Engineer: The target is the CdiI immunity protein domain-containing protein from Suttonella ornithocola, possibly a single domain of it: MNEELDNLLCEKYPKIFALRHDENSCMSRGFECGEGWFDLIDTLCASIQSYIDQENEAGNPVKQVVARQVKEKLYTLRFYYNAKEVNDPFIDGMIYFAERISEKIPQE

The starting design is an 85-residue minibinder: SLMKDYYEMLEKEGLLKEPKVKKAMEKLLKLKQENPKLKYKDLTDKFLKKVKKNFSPRIYKIAKIHVKMFMRVVKIVNKILGTSN

Backbone model:
């Protein structure tokens, strides 16, 4: 993904992409996929962060999603995150849906 | 279809076991069938207004996020199909 769109995602979702520049994380490689998935990733991240913020404000603790790697593999979006810490079916479901739909979206 | 993929998400997370969620999904499908030319944003707003009283405030807010994500994804996919003609 080009530098402009990479920067935009990290600026919009700084908590999700907190590891973007951590040399010990695969996320330091940036978004290892094409620009065609920008709107899908943007939609996914907006939905995840809105859910996290809404539930925490309501007093229902939800751990912050932190992306560990975002890439294409076998024509499918792979969004790796701190799933064992988060352990939330609503978040897991949103990510699953985005990954499944990515197969219908040309990345280029 | 995207509705099938959305059903699969709800099933995977165990959400279709809740009668209120299953009934709400049936209402969404019916609204889409009855309003085939309605823009997805307007369909979403109409659906959420109809189901607001049927859910607790917390569950309604969660459903709102999921349905809005689904409808946004539909818009992304439809944009691609419209350009592949």
């Amino acid at each position: 993904m080009n530098e402009e769109l990479d920067n935009l995602l990290c600026e919009k979702y700084p908590k999700i992409f907190a590891l973007r520049h951590d040399e010990n994380s695969c996320m330091s490689r940036g978004f290892e996929c094409g620009e065609g998935w920008f709107d899908l990733i943007d939609t996914l991240c907006a939905s995840i962060q809105s859910y996290i913020d809404q539930e925490n404000e309501a007093g229902n603790p939800v751990k912050q999603v932190v992306a560990r790697q975002v890439k294409e593999k076998l024509y499918t979006l792979r969004f790796y995150y701190n799933a064992k810490e988060v352990n939330d079916p609503f978040i897991d479901g949103m990510i699953y849906f985005a990954e499944r739909i990515s197969e219908k979206i040309p990345q280029e | 279809s995207l509705m099938k993929d959305y059903y699969e998400m709800l099933e995977k997370e165990g959400l279709l076991k809740e009668p209120k969620v299953k009934k709400a999904m049936e209402k969404l499908l019916k609204l889409k069938q009855e309003n085939p030319k309605l823009k997805y944003k307007d369909l979403t707003d109409k659906f959420l207004k109809k189901v607001k009283k049927n859910f607790s405030p917390r569950i309604y807010k969660i459903a709102k996020i999921h349905v809005k994500m689904f409808m946004r994804v539909v818009k992304i996919v439809n944009k691609i199909l419209g350009t592949s003609n």

Where do they meet?

Analyst: On a mostly helical target surface, where hydrophobic Leu44, Phe90, Met94, Phe97 and Ile101 lie alongside polar Gln54, Glu55 and Lys104. The binder docks mainly through helix 4, with additional contacts from helix 1. All structures and binding effects here are computed, and none is measured in a laboratory.

Engineer: What does R58V do in the binder's helix 4?

Analyst: It is a large predicted loss. Arg58 forms a salt bridge with the target's Glu55 and rests against Asn60. Short, uncharged valine cannot make that bridge, which may explain why the variant has no reliable docked position.

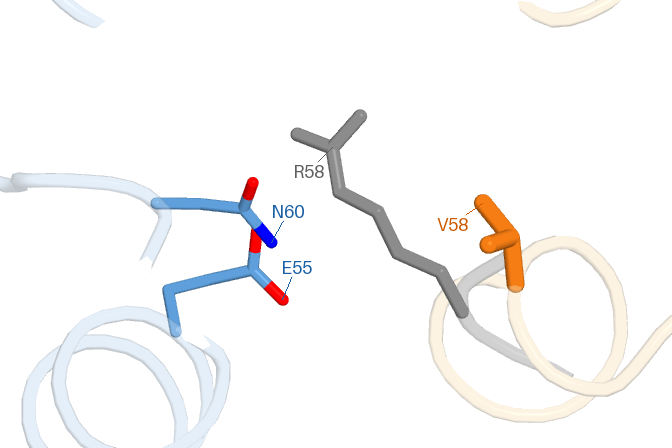
R58V laid onto the earlier pose near Glu55 and Asn60, with the old side chain gray, the new one orange and target residues blue. Dashes in these pictures mark polar contacts in a single prediction; a bond that most other predictions lack is treated as absent in the text.

Engineer: And K61N, along the same helix?

Analyst: It is predicted to be tolerated. Asn61 lies against the target's Gln54 as lysine does and adds a backbone hydrogen bond, without evident benefit. The starting design remains the running best.

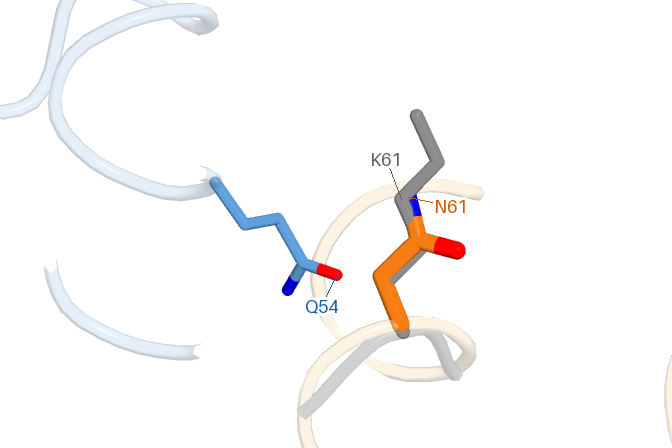
K61N beside the target's Gln54.

Engineer: What about E8D in helix 1?

Analyst: Predicted binding is about the same. Neither acid holds a steady target contact, so shortening it plausibly costs little. The binder's Met9 picks up the target's Tyr96, to no clear effect.

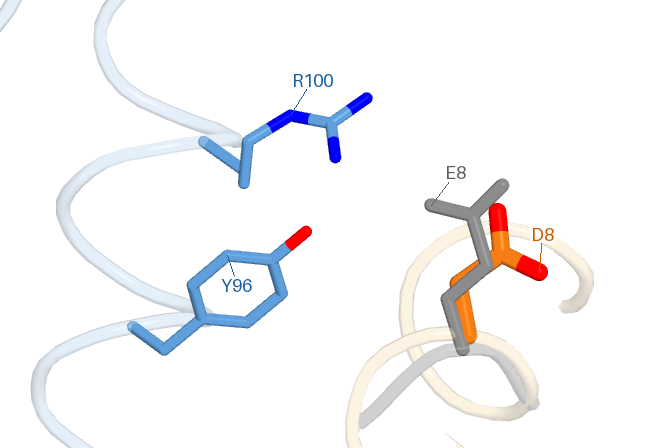
E8D with the target's Tyr96 and Arg100.

Engineer: How does L2Q fare, at the start of that helix?

Analyst: It is neutral in silico. Leu2 touches the target's Lys104, while glutamine has no stable partner. The binder's Tyr6 gains Ile101, Met9 trades Phe97 for Lys104, and Glu13 nears the target's like-charged Glu103. These shifts may offset one another.

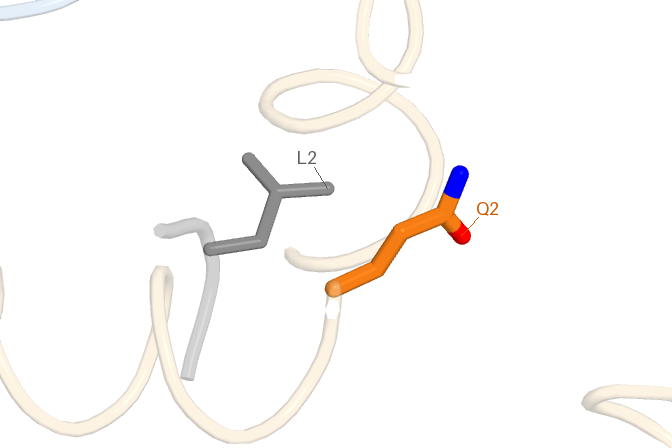
L2Q, with the old binder laid onto the new pose and no target residue near enough to draw.

Engineer: And V77A, late in helix 4?

Analyst: There is no real predicted change. Even alanine reaches the target's Ile105, so valine's extra bulk seems dispensable. The binder's His66 also gains a hydrogen bond to the backbone of Phe90.

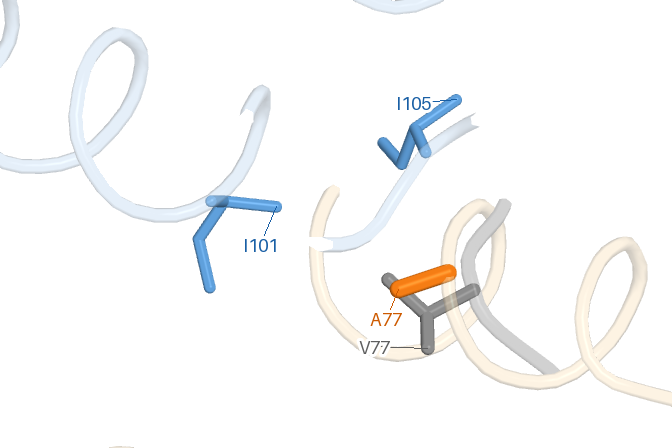
V77A near the target's Ile101 and Ile105.

Engineer: What happens with K61P?

Analyst: It is predicted to be tolerated. Pro61 keeps the contact with the target's Gln54 and adds a backbone hydrogen bond, though the binder's Met9 leaves Phe97 and Arg58 leaves Asn60. Proline often disrupts helices, but may fit this early in one.

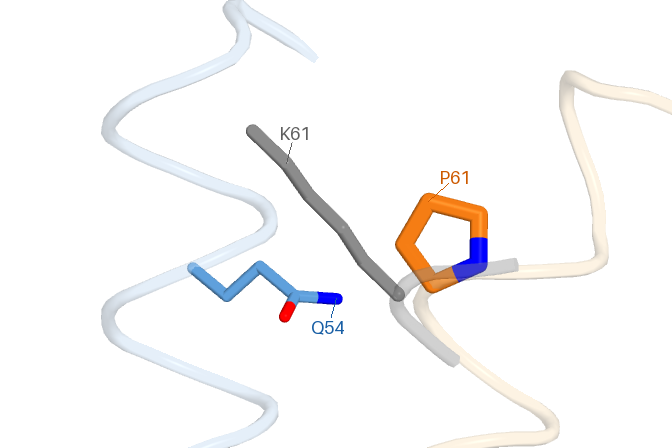
K61P beside the target's Gln54.

Engineer: And D5E in helix 1?

Analyst: It performs on a par in silico. Both acids form a salt bridge with the target's Lys104, whose flexible side chain can probably accommodate either length.

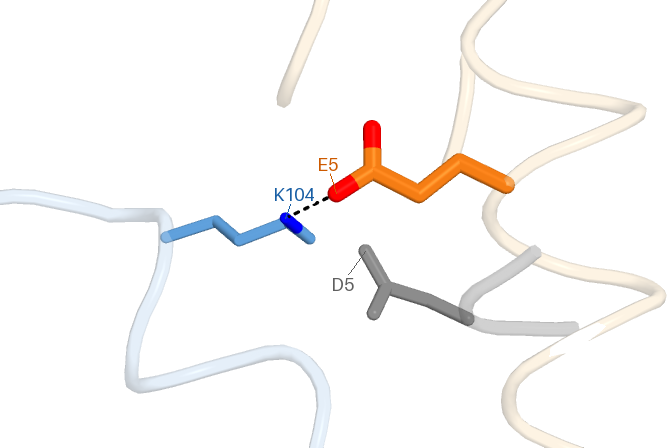
D5E near the target's Lys104, with the old binder laid onto the new pose.

Engineer: What about F70Y in helix 4?

Analyst: Predicted binding holds level. Either ring sits against the target's Phe97, and the added hydroxyl finds no new partner. No mutation so far is carried forward.

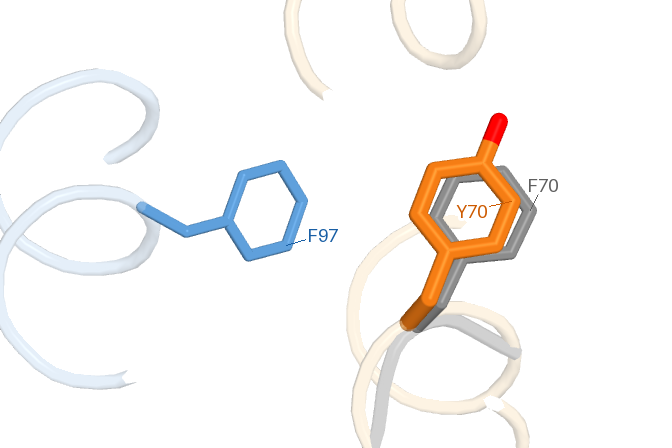
F70Y beside the target's Phe97.

Engineer: And its neighbor, M69F?

Analyst: That variant is a better predicted binder and becomes the running best. Met69 contacts the target's Leu44, Ser47 and Met94. Phenylalanine keeps those and extends to Thr43 and Phe97, so its broad, rigid ring probably fills this largely hydrophobic space between target helices more completely.

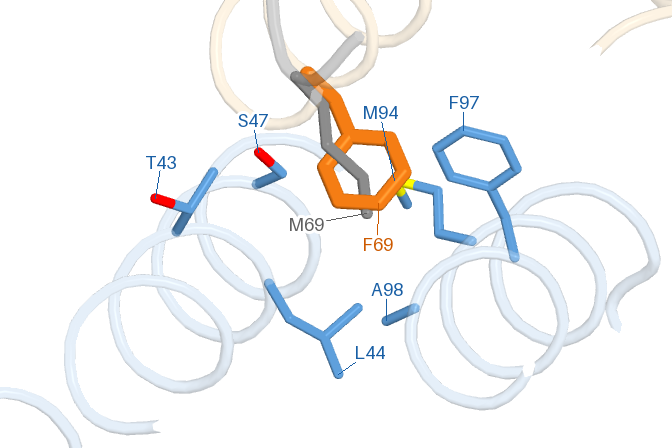
M69F among the target's Thr43, Leu44, Ser47, Met94, Phe97 and Ala98.

Engineer: With Phe69 in place, what does L10V do in helix 1?

Analyst: It underperforms in silico. Leu10 has no lasting target contact, and valine only grazes the target's Phe97. The cost may lie within the binder, since valine is smaller and less suited to a helix.

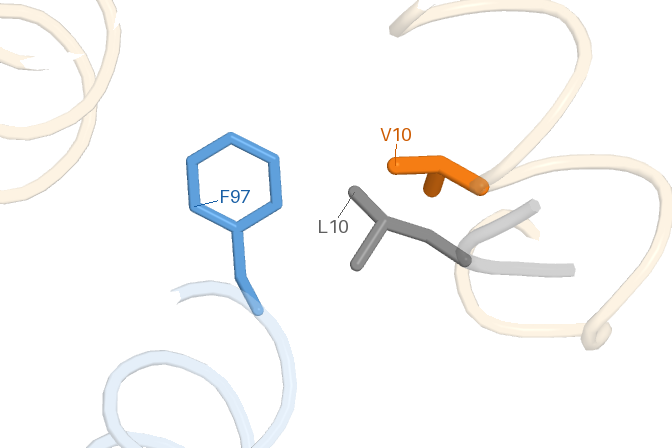
L10V near the target's Phe97.

Engineer: And L10Y?

Analyst: It is a poorer predicted binder than the running best. Tyrosine reaches the target's Phe97, but the binder's His66 loses Met94. The bulky ring may disturb the surrounding packing.

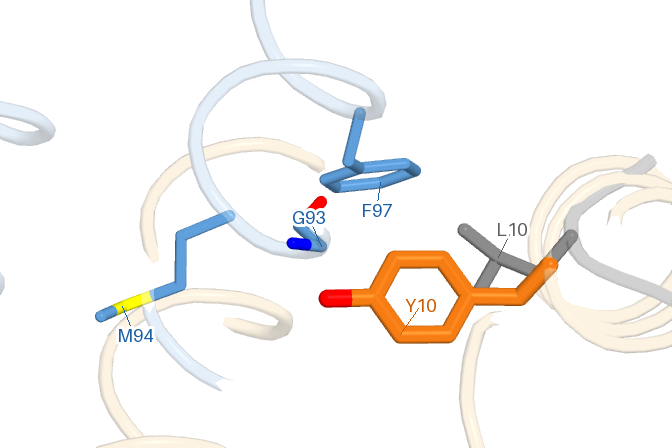
L10Y with the target's Gly93, Met94 and Phe97.

Engineer: What about L10I?

Analyst: This too is a predicted loss, although isoleucine settles against the target's Phe97. The contacts do not explain it. With smaller, larger and equal-sized replacements all falling behind, leucine's shape may suit the binder's own fold, and it stays.

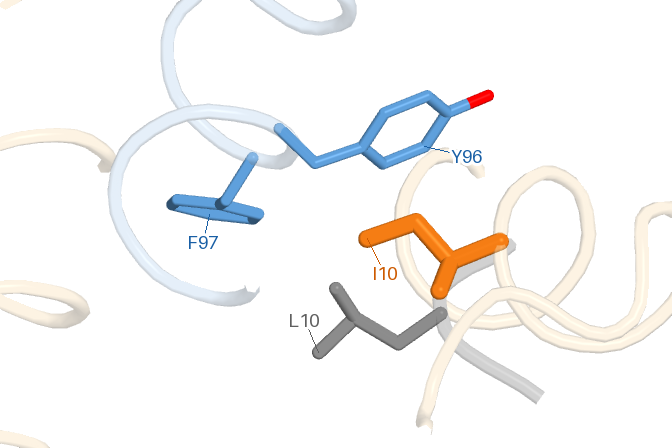
L10I near the target's Tyr96 and Phe97.

Engineer: How does L15K do, in the loop after helix 1?

Analyst: It is predicted to be damaging. Leu15 only brushes the target's Gly93. Lysine forms a salt bridge with Asp92 and leans on Tyr96, which the binder's Leu10 now touches too. Those additions may not repay the loss of a hydrophobic side chain.

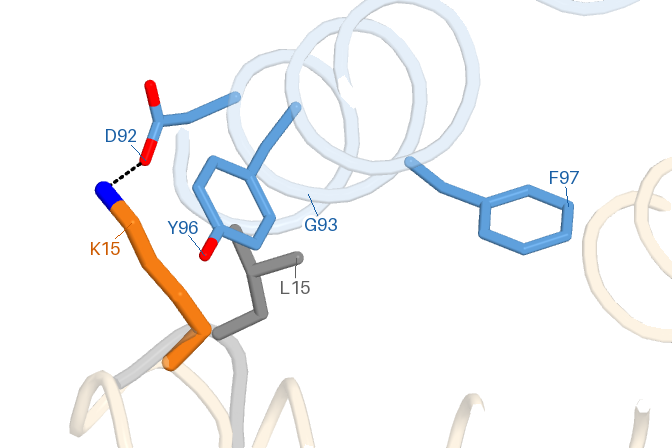
L15K with the target's Asp92, Gly93, Tyr96 and Phe97.

Engineer: And L15E?

Analyst: It is predicted to destabilize the complex. Glutamate lands near the target's like-charged Asp92. Repulsion may contribute, but since both charges underperform, the shared problem is more likely the loss of nonpolar packing.

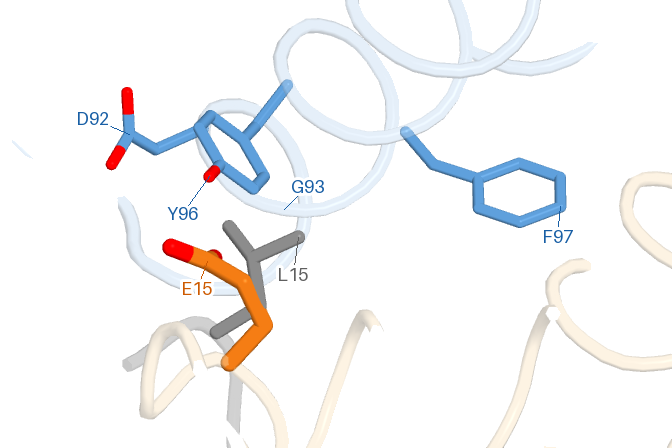
L15E with the target's Asp92, Gly93, Tyr96 and Phe97.

Engineer: What about L15F?

Analyst: It is a large predicted gain, making M69F/L15F the running best. In place of leucine's slight contact with Gly93, the ring meets the target's Phe90, a pairing that plausibly buries more hydrophobic surface. Other contacts shift too. The binder's Leu2 and Asp5 gain Phe97, and Asp5 forms a salt bridge with Arg100, while Tyr6 loses Phe97 and Val73 loses Leu40. Some of the benefit may come from this resettling.

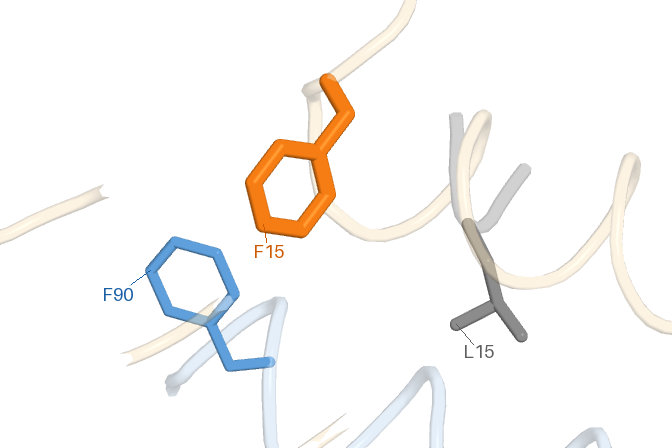
L15F beside the target's Phe90, with the old binder laid onto the new pose.

Engineer: From there, what does V77I do in helix 4?

Analyst: Predicted binding hardly moves, so valine stays. In the running best, Val77 no longer contacts the target steadily. Isoleucine restores the contact with Ile105, but that appears to be worth little.

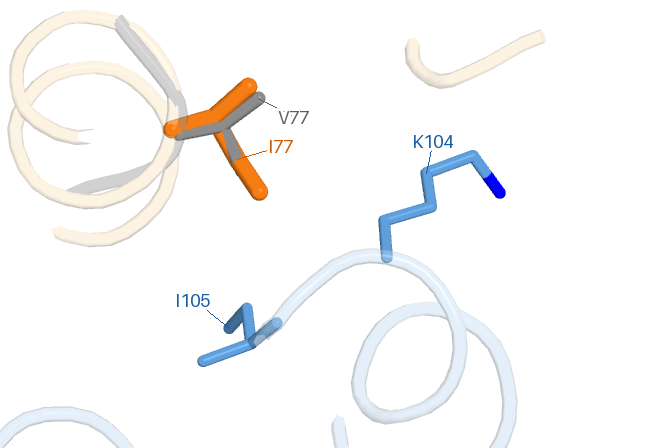
V77I near the target's Lys104 and Ile105.

Engineer: And E13S in helix 1?

Analyst: It outperforms the running best in silico and is carried forward. Glu13 lies against the target's Phe90 and Gly93. Serine keeps Phe90 and hydrogen bonds to the backbone of Pro89, while the binder's Ile59 gains Phe90 and Leu2 loses Phe97. A small, neutral side chain probably fits this nonpolar patch better than a long acid.

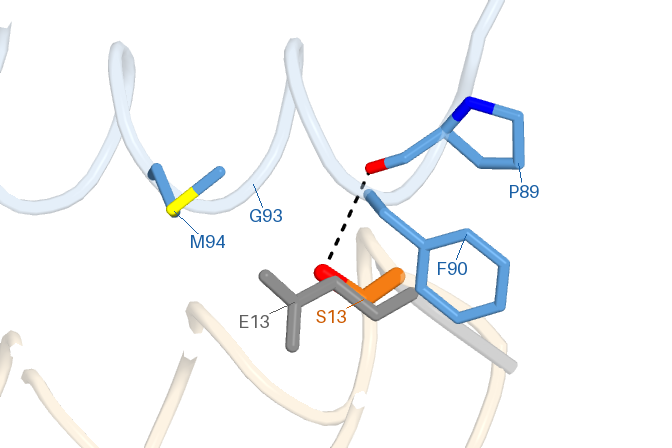
E13S with the target's Pro89, Phe90, Gly93 and Met94.

Engineer: What does R72S do in helix 4?

Analyst: It is predicted to be tolerated, but is not kept. Serine touches the target's Thr43 as arginine does, suggesting that length and charge matter little here. The binder's Leu2 shifts from Ile101 to Lys104.

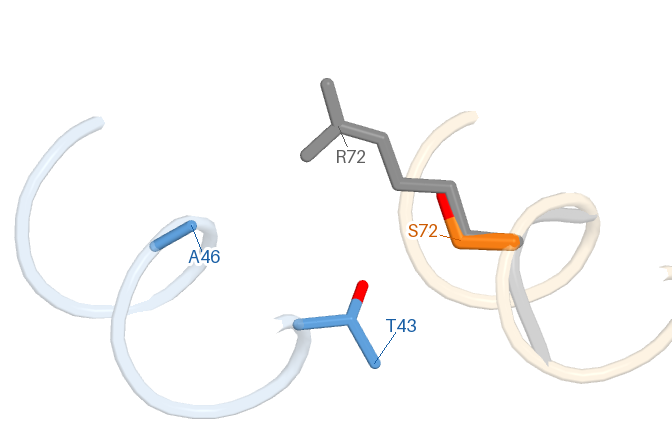
R72S near the target's Thr43 and Ala46.

Engineer: And V73S next door?

Analyst: It comes out about even in silico, and valine stays. Val73 contacts the target's Phe97 and Ile101, whereas serine keeps only Phe97. New contacts may compensate: the binder's Leu2 with Lys104, Ile65 with Ser47, and Val77 with Ile105.

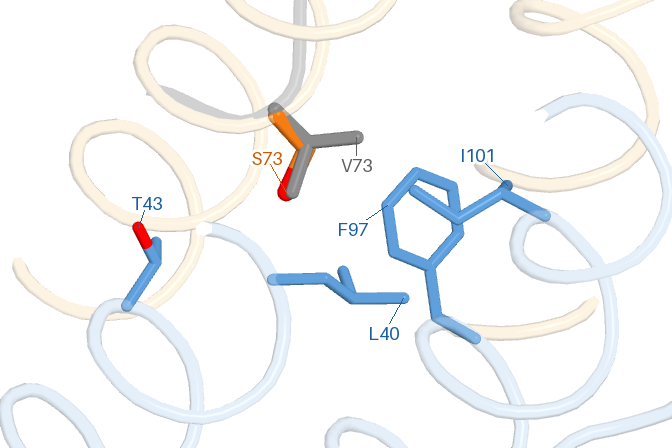
V73S with the target's Leu40, Thr43, Phe97 and Ile101.

Engineer: Which design is best overall?

Analyst: E13S/L15F/M69F, a far better predicted binder than the start, with a confidently modelled interface. Its sequence is: SLMKDYYEMLEKSGFLKEPKVKKAMEKLLKLKQENPKLKYKDLTDKFLKKVKKNFSPRIYKIAKIHVKFFMRVVKIVNKILGTSN

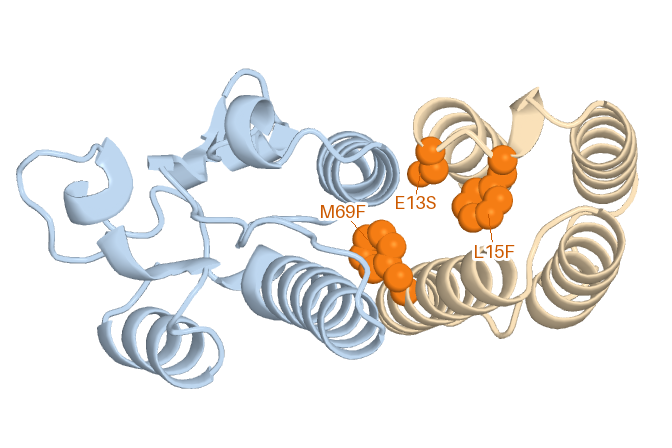
The final complex, with the target pale blue, the binder pale orange and the side chains changed from the start as orange spheres.

Engineer: So what does this target want from a binder?

Analyst: The predictions favor aromatic rings at two binder positions: Phe69 among the target's Leu44, Met94 and Phe97, and Phe15 against Phe90. They also favor small, polar Ser13 by the backbone of Pro89, and Arg58 paired with Glu55. The binder's Met9, Ile59, Ile62, Ile65 and His66 complete the modelled packing, though their individual roles are untested. Positions 2, 5, 8, 61, 70, 72, 73 and 77 accept the mutations tried.

The predictions argue against a charge at position 15, valine at 58, and valine, isoleucine or tyrosine in place of Leu10. An added contact, even a salt bridge, does not ensure better predicted binding; the gains come where a side chain appears to fit the target's hydrophobic surface more closely.